# Design review: an antibody Fv against the trigger factor FKBP-type domain

The starting design is an antibody Fv that rests its heavy-chain CDR3 loop on an aromatic patch of the target, the FKBP-type PPIase domain of Clostridium botulinum trigger factor. All structures and binding outcomes here are computed predictions, not measurements.

Target sequence: GNIAIIDFKGFVDGEAFEGGEGTDYPLEIGSGTFIDNFEEQLVGLAIGDKKEVNVTFPENYGKEELNAKPAMFEVTVKGIKVKELP

Starting design: VH: EVQLVESGGGLVQPGGSLRLSCAASGFNFELFYMNWVRQAPGKGLEWVGEIELDVNDYTTHYAESVKGRFTISRDDSKNSLYLQMNSLKTEDTAVYYCARFLKNHILFGHEPEGFDPWGQGTTVTVSS VL: DIVMTQTPLSLSVTPGQPASISCKSSQSLVDSSRLNLLNWVLQKPGQSPQRLIYEAKDRDSGVPDRFSGSGSGTDFTLKISRVEAEDVGVYYCMQSLEPSTFGQGTKLEIK

Structure prediction before any mutation:
Amino acid sequence: GNIAIIDFKGFVDGEAFEGGEGTDYPLEIGSGTFIDNFEEQLVGLAIGDKKEVNVTFPENYGKEELNAKPAMFEVTVKGIKVKELP
Amino acid sequence: EVQLVESGGGLVQPGGSLRLSCAASGFNFELFYMNWVRQAPGKGLEWVGEIELDVNDYTTHYAESVKGRFTISRDDSKNSLYLQMNSLKTEDTAVYYCARFLKNHILFGHEPEGFDPWGQGTTVTVSS
Amino acid sequence: DIVMTQTPLSLSVTPGQPASISCKSSQSLVDSSRLNLLNWVLQKPGQSPQRLIYEAKDRDSGVPDRFSGSGSGTDFTLKISRVEAEDVGVYYCMQSLEPSTFGQGTKLEIK
Repeated sequence: GNIAIIDFKGFVDGEAFEGGEGTDYPLEIGSGTFIDNFEEQLVGLAIGDKKEVNVTFPENYGKEELNAKPAMFEVTVKGIKVKELP
Repeated sequence: EVQLVESGGGLVQPGGSLRLSCAASGFNFELFYMNWVRQAPGKGLEWVGEIELDVNDYTTHYAESVKGRFTISRDDSKNSLYLQMNSLKTEDTAVYYCARFLKNHILFGHEPEGFDPWGQGTTVTVSS
Repeated sequence: DIVMTQTPLSLSVTPGQPASISCKSSQSLVDSSRLNLLNWVLQKPGQSPQRLIYEAKDRDSGVPDRFSGSGSGTDFTLKISRVEAEDVGVYYCMQSLEPSTFGQGTKLEIK
């Protein structure tokens, strides 16, 4: 359902990594397309909330330095759009 | 299948107006920035402009060469992108492509950032 | 606007031989996440443009491994290790750090 607009910064082994940061990123909660249970950890957050989201990259993610690695993402919710039902 | 189809091209006199459409299918249109890119005969690709998302108030950006004359809009309920071209000049003659832009996607399974897909293009000819 | 400058503007290559295209930007294309926001785009004769390389070095799906991208900051290179007849077309570099701009294009022809 809902679309969250987030800022995020990711860390593997305590280090920020290439491509792990984004701003104003739109995320459809419940789409099932993001890594691990990232989307589930955002349920219930409000605009302005911050959360440390812990996930594990898939074994076959496609970037050797990230494959199967646990990661922590610092997430800030910047906006929420409620998806209108038809 | 992800698809973009442009329409509305044609022959128009200098000073005239024309409206192009781009019909999108196969993806969640409202989550993507949408762009127009043109190519004059025998020339390279030129970015025309971009429209952002509903959450960004559909903010638009334009190349200096078209600013003030062209307006980009979108209708997310119809999966459609539009280009309104006013005060057309002979140098606006080109094939016009619409293109989907993916912004940062590390969380979305390593999807590439950039323009993908591109439509097939629609030809605009501005001539007396 | 970020100006993208390609060299050469045209190449004529014997099949099986390598080709190299340079792209320089007027300012760094590194974003806040340390990615180089540089794409390589190919337009084959009579076709729409298609993405080949994203993030300076990563091949798009279906792109043969004879294509490789390299470089960072302001200097980027596309290499084709062994040119084939199907590689004919115009190659553009494109930045996506700001509203996008393209290089002038490099026309690749077979001798």

Binder residues are marked HC (heavy chain) or LC (light chain), and unmarked residues are the target's. Numbering runs sequentially along each chain.

At the centre, HC Ile106 lies against target Phe8, Phe17, Gly19 and Tyr61, while HC Leu107 meets Phe8, Phe34, Ile35, Phe38 and Phe73. On one flank, CDR-H1 and CDR-H2 cover Ile3, Ile5 and Pro26 and form salt bridges with Lys81. On the other, CDR-L1 follows the target loop from Glu18 to Glu21.

## 1. LC Arg34Tyr

Relative to the starting design, LC Arg34Tyr is predicted to disfavor complex formation. The arginine in CDR-L1 only grazes target Glu18, and the tyrosine variant cannot be placed reliably on the target. So slight a contact does not explain the decline, and the starting design remains the current lead.

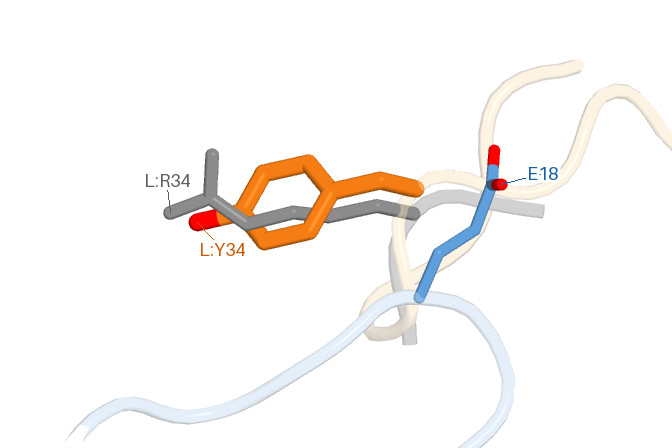
LC Arg34Tyr near target Glu18, with the old side chain gray, the new one orange and the target blue. The close-ups each come from a single predicted structure, whose polar contacts are dashed; the discussion ignores those that don't recur across predictions.

## 2. HC Val55Leu/His105Tyr

With HC Val55Leu/His105Tyr built in, the target is expected to find the binder a looser partner. Beforehand, HC Val55 rests on Ile5 and HC His105 brushes Tyr25; afterwards, there is no dependable pose. Both swaps add bulk, so crowding is plausible, but neither can be singled out. Both are dropped.

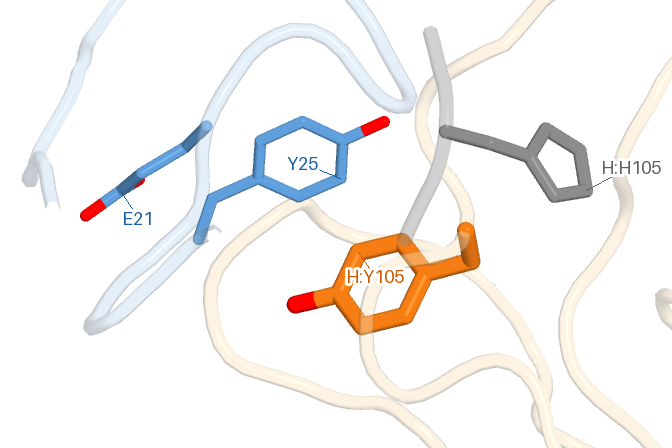
HC His105Tyr, laid onto the earlier design's pose, with target Glu21 and Tyr25.

## 3. HC Leu31Val/Phe108Leu

For HC Leu31Val/Phe108Leu, the modelled interface binds about as well as the current lead's. The smaller side chains keep the same partners, Ile3 for HC Val31 and Thr33 and Phe34 for HC Leu108, suggesting that modest hydrophobic groups suffice. Nearby, HC Glu30 loses its salt bridge to Lys81 and approaches the like-charged Glu28. The pair is not kept.

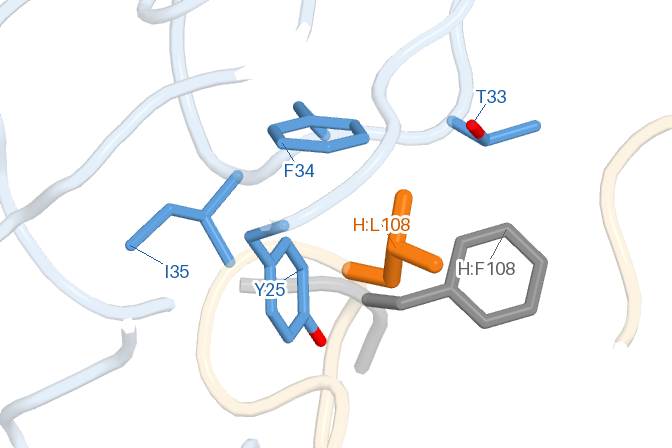
HC Phe108Leu with target Tyr25, Thr33, Phe34 and Ile35.

## 4. HC His110Trp

The HC His110Trp variant is expected to bind on par with the current lead. Either ring at this CDR-H3 position lies against target Tyr61 and Lys63. The larger indole finds no new partner, and histidine stays.

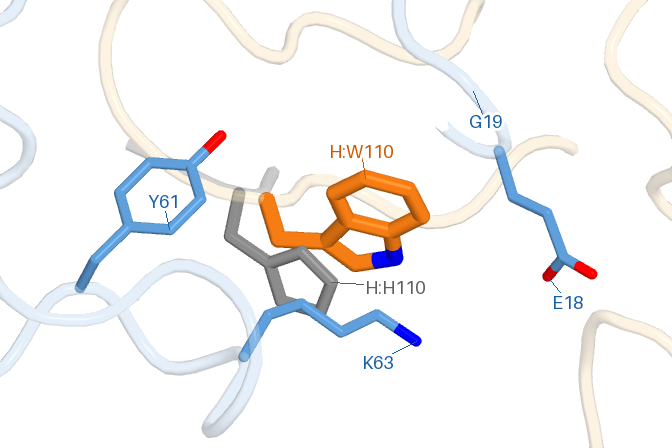
HC His110Trp with target Glu18, Gly19, Tyr61 and Lys63.

## 5. HC Ile106Val

Introducing HC Ile106Val has little effect on predicted binding. Valine, a carbon shorter, gives up packing against Phe8 and Tyr61 but picks up Gly20 and Phe57. It retains Phe17, Gly19 and the hydrogen bond from its backbone to Tyr61. The trade appears even, and isoleucine stays.

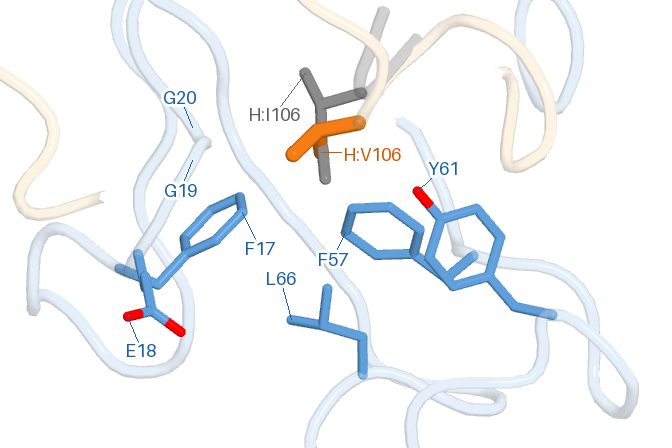
HC Ile106Val among target Phe17, Gly19, Gly20, Phe57 and Tyr61.

## 6. LC Asp58Tyr

Compared with the current lead, LC Asp58Tyr is predicted to favor complex formation by a large margin. The aspartate in CDR-L2 has no stable partner, whereas tyrosine lies against target Lys63 and Glu65 and hydrogen-bonds to Glu65. The ring probably spans a gap that aspartate cannot, while removing a negative charge near a glutamate.

Contacts shift elsewhere too: HC Leu31 moves from Ile3 to Phe34, HC His105 meets Tyr61, HC Leu107 leaves Phe34, and HC Glu30 loses its bridge to Lys81. This variant becomes the current lead.

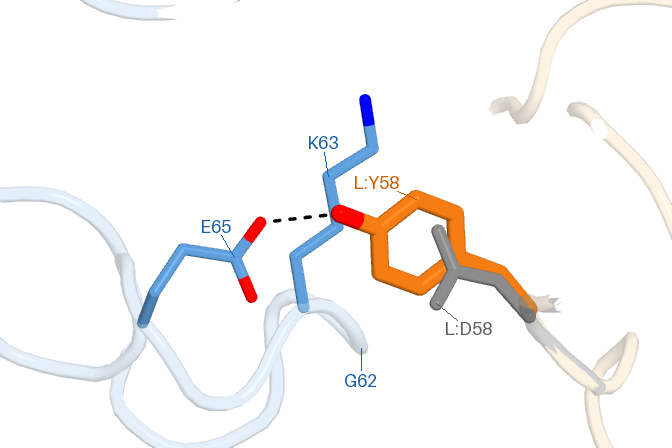
LC Asp58Tyr with target Gly62, Lys63 and Glu65, the old binder laid onto the new pose.

## 7. HC Gly114Lys

If HC Gly114Lys is added, the target is predicted to find the binder a tighter partner. The glycine in CDR-H3 makes no lasting contact, but lysine reaches the backbone of target Tyr61 with a hydrogen bond. HC Asn104 also bonds to the Gly19 backbone, HC Leu31 returns to Ile3 and HC Leu107 regains Phe34, while HC His105 lets go of Tyr61 and Lys63. The long donor side chain may help seat the whole loop, and it is carried forward.

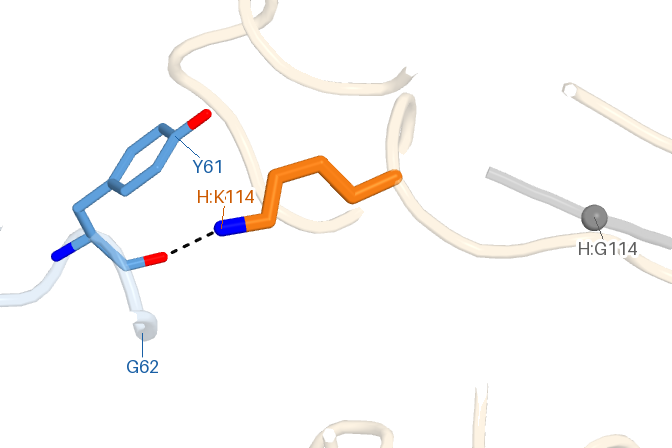
HC Gly114Lys with target Tyr61 and Gly62, the old binder laid onto the new pose.

## 8. HC Phe115Gln

With HC Phe115Gln, the computed interface binds much as before. Neither residue at this position near the base of CDR-H3 holds on to the target. HC Phe108 gains contact with Thr33 without evident benefit, and the current lead is unchanged.

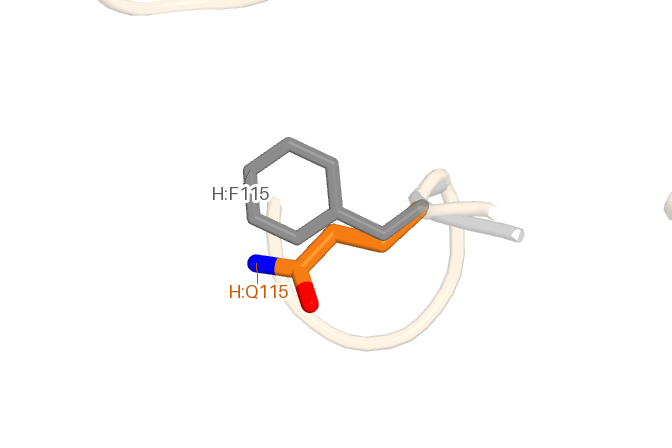
HC Phe115Gln, with no target residue close enough to be drawn.

## 9. HC Gly109Phe

The HC Gly109Phe variant is expected to bind more weakly than the current lead. The backbone hydrogen bond to Thr33 survives, and the ring adds packing against Phe34, Ile35 and Pro58, so the contacts do not account for the loss. The loop may need a backbone shape that glycine adopts more easily. Glycine stays.

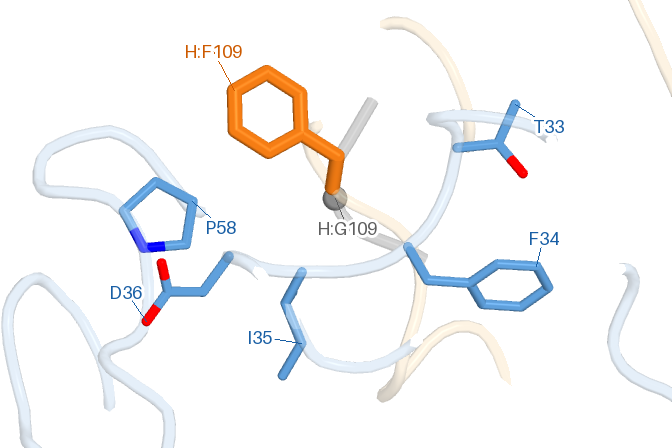
HC Gly109Phe with target Thr33, Phe34, Ile35, Asp36 and Pro58.

## 10. HC Leu31His/LC Tyr58His

Introduced together, HC Leu31His/LC Tyr58His severely impair predicted binding. HC His31 abandons the leucine's hydrophobic contact with Ile3 and only skims Ser31. LC His58 keeps Lys63 but loses the tyrosine's packing and hydrogen bond with Glu65, perhaps for lack of reach. The hydrogen bonds from HC Asn28 to Glu28 and from HC Asn104 to Tyr25 also disappear. Either swap could be responsible, and neither is kept.

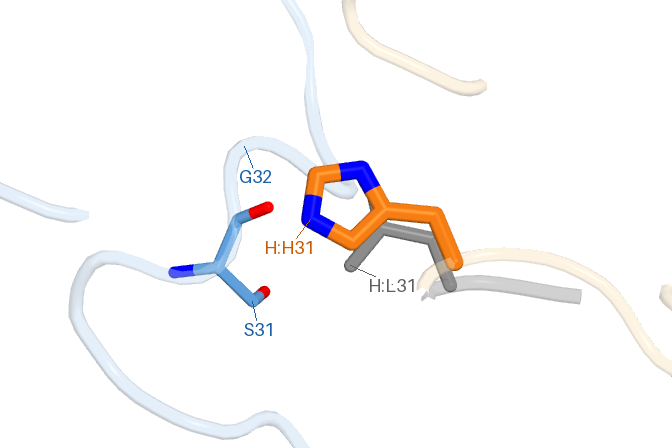
HC Leu31His with target Ser31 and Gly32, the old binder laid onto the new pose.

## 11. HC Leu107Arg

Against the current lead, HC Leu107Arg is predicted to strongly disfavor complex formation. Leucine sits among target Phe8, Tyr25, Phe34, Phe38 and Phe73, with a backbone hydrogen bond to Ile35. Arginine loses all of this and contacts Tyr61 instead. HC Asn104 also loses its bonds to Gly19 and Tyr25, and HC Ile106 leaves Phe17. The aromatic pocket probably cannot repay the cost of burying a charge, and leucine stays.

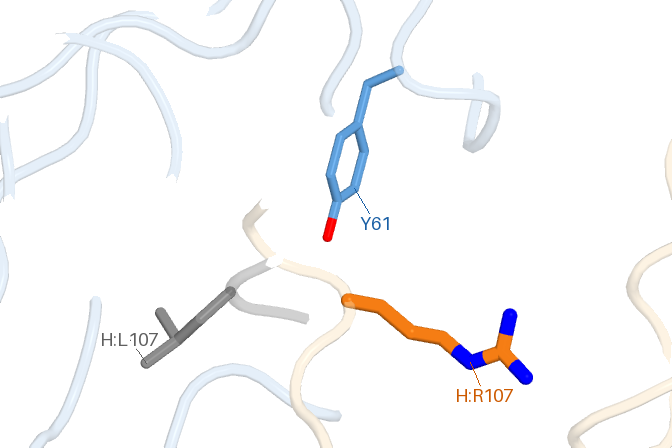
HC Leu107Arg with target Tyr61, the old binder laid onto the new pose.

## 12. LC Arg34Gly

With LC Arg34Gly in place, the target is expected to find an essentially unchanged partner. In the current lead, the arginine hydrogen-bonds to the Ala16 backbone; glycine merely brushes Glu18. The arginine is retained but looks dispensable. This hints that variant 1 suffers from the added ring more than from the missing arginine, although the backgrounds differ.

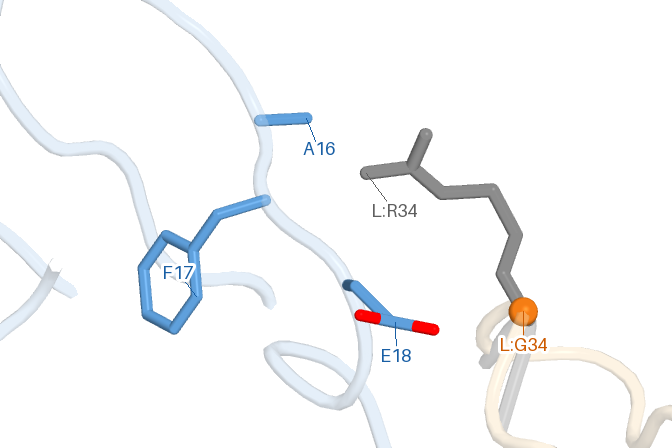
LC Arg34Gly with target Ala16, Phe17 and Glu18.

## 13. HC Asp54Glu

For HC Asp54Glu, the modelled interface binds about the same. The longer acid in CDR-H2 preserves the salt bridge to target Lys81, though it no longer packs against that residue. Charge pairing seems to tolerate either length, and aspartate stays.

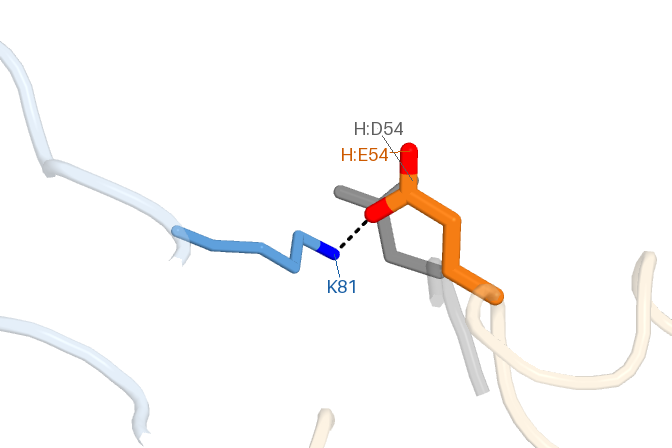
HC Asp54Glu with target Lys81.

## 14. HC His105Gly/Phe115Gln

The HC His105Gly/Phe115Gln variant is predicted to bind more strongly than the current lead. Like the histidine, HC Gly105 only skims Tyr25 and Tyr61, and HC position 115 still has no stable partner. The gains lie elsewhere, with HC Phe108 meeting Thr33 and the framework residue LC Tyr54 meeting Lys63.

HC Phe115Gln alone is neutral on this same lead (variant 8), which points to the glycine, by itself or in concert with the glutamine. Less bulk or more backbone freedom may let the loop settle. Both swaps are carried forward.

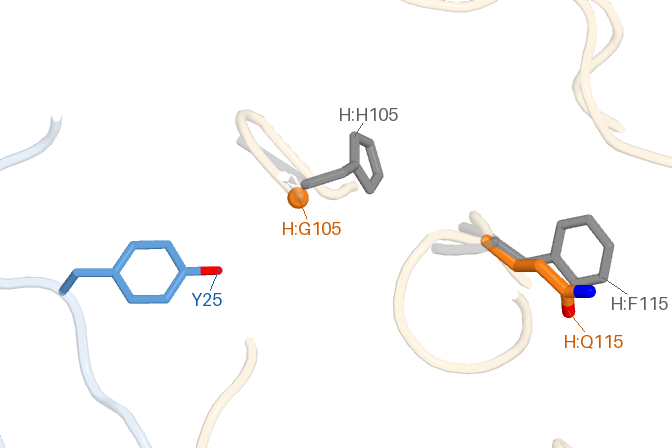
HC His105Gly/Phe115Gln with target Tyr25.

## 15. HC His110Asn

Introducing HC His110Asn leaves predicted binding about level. The histidine now sits differently than in variant 4, hydrogen-bonding to the Gly32 backbone and leaning on Thr33. Asparagine keeps the bond and sheds the packing, which suggests the ring contributes little. The swap is not adopted.

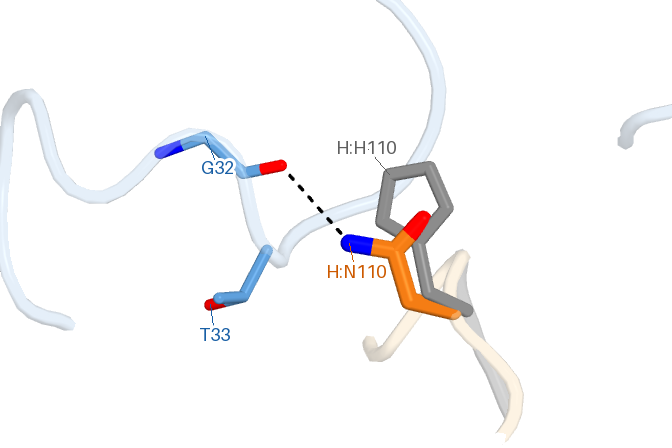
HC His110Asn with target Gly32 and Thr33.

## 16. HC Leu107Ile/Phe108Trp

Relative to the current lead, HC Leu107Ile/Phe108Trp is computed to disfavor complex formation. HC Ile107 retains the leucine's pocket partners, and HC Trp108 keeps Thr33 and Phe34 while adding a hydrogen bond to Tyr25. Apart from LC Arg34 losing its packing against Phe17, the contacts offer little explanation. Isoleucine's branching or tryptophan's bulk may fit less comfortably, and both are dropped.

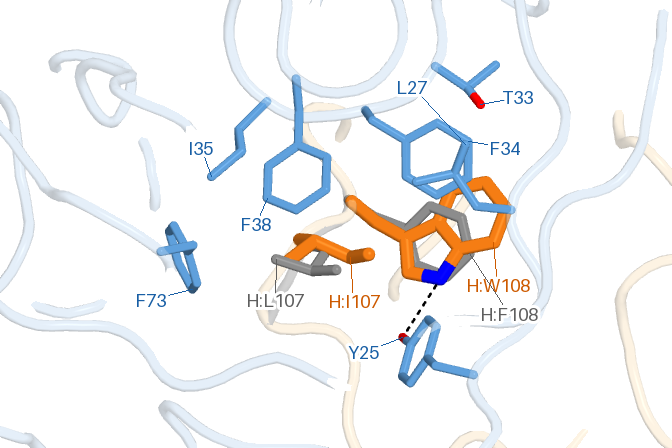
HC Leu107Ile/Phe108Trp with target Tyr25, Thr33, Phe34, Phe38 and Phe73.

## 17. HC Leu107Phe

If HC Leu107Phe is built in, the target is expected to find the binder a looser partner. The ring keeps the leucine's contacts and extends to Ile6 and Leu27, but HC Glu30 and HC Leu31 both come off Ile3. Phenylalanine may overfill the pocket and displace CDR-H1. Leucine is retained.

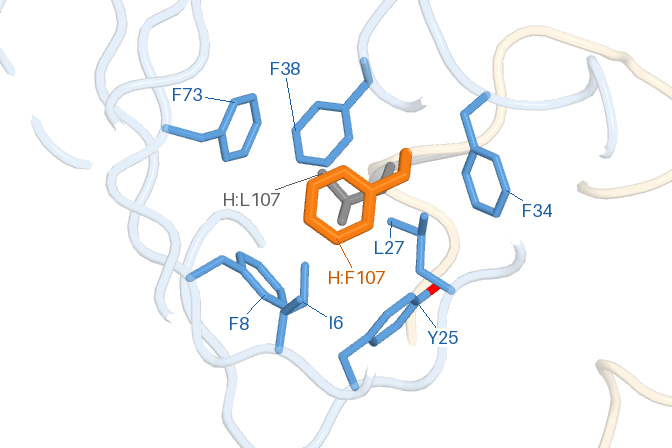
HC Leu107Phe among target Ile6, Phe8, Tyr25, Leu27, Phe34, Phe38 and Phe73.

## 18. HC Asn104Ser/LC Leu35Ile

For HC Asn104Ser/LC Leu35Ile, the modelled interface binds worse. HC Ser104 lacks the asparagine's hydrogen bonds to Gly19 and Tyr25, and LC Ile35 keeps Glu18 but loses Gly19. HC Ile106 also leaves Gly19, and LC Arg34 loses its bond to Ala16 and its packing against Phe17. The grip on this target loop appears to slacken, though each swap's share is unknown. Neither is kept.

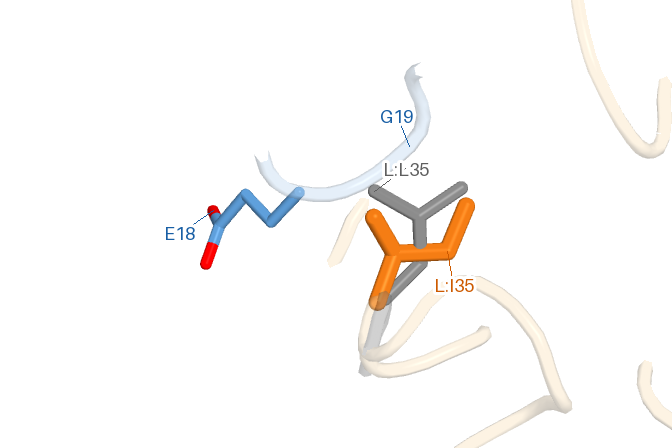
LC Leu35Ile with target Glu18 and Gly19.

## The final design

The best design overall is variant 14, which carries LC Asp58Tyr and HC His105Gly/Gly114Lys/Phe115Gln. It is predicted to bind far better than the starting design, and its interface is modelled with confidence.

Final design: VH: EVQLVESGGGLVQPGGSLRLSCAASGFNFELFYMNWVRQAPGKGLEWVGEIELDVNDYTTHYAESVKGRFTISRDDSKNSLYLQMNSLKTEDTAVYYCARFLKNGILFGHEPEKQDPWGQGTTVTVSS VL: DIVMTQTPLSLSVTPGQPASISCKSSQSLVDSSRLNLLNWVLQKPGQSPQRLIYEAKYRDSGVPDRFSGSGSGTDFTLKISRVEAEDVGVYYCMQSLEPSTFGQGTKLEIK

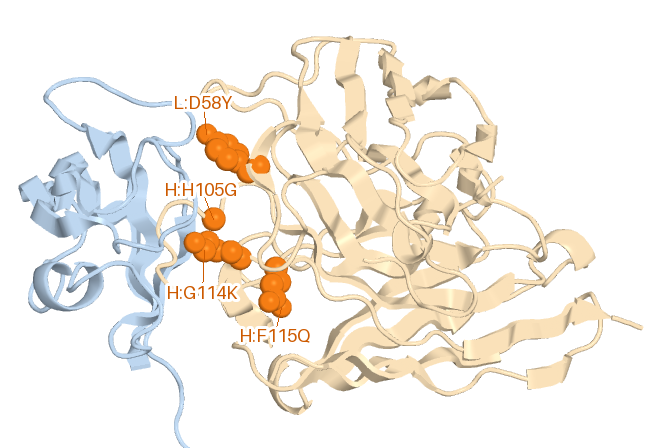
The whole final complex, with the target pale blue, the binder pale orange and the side chains that differ from the start as orange spheres.

## What this target wants from a binder

The predictions favor a hydrophobic CDR-H3 tip shaped to the target's aromatic pocket. Leucine is preferred at HC 107, facing Phe8, Tyr25, Phe34, Phe38 and Phe73. Its neighbours seem more forgiving: HC 106 accepts isoleucine or valine, and HC 108 accepts leucine in a paired swap. Glycine is favored at HC 109 and probably at HC 105.

Around that core, the predictions reward side chains long enough to hydrogen-bond with the target loop from Tyr61 to Glu65, above all tyrosine at LC 58 and also lysine at HC 114. They support keeping HC Asn104 and LC Leu35 together beside Gly19. Either acid serves at HC 54 opposite Lys81, and HC 110 and HC 115 tolerate the replacements tried.

The predictions argue most strongly against arginine at HC 107, and against histidines at HC 31 and LC 58 together. They also disfavor phenylalanine at HC 107 or HC 109 and tyrosine at LC 34. Near the pocket, bulkier side chains can add contacts while lowering predicted binding, so the modelled advantage lies in preserving the fit of the core and reaching for partners at its rim.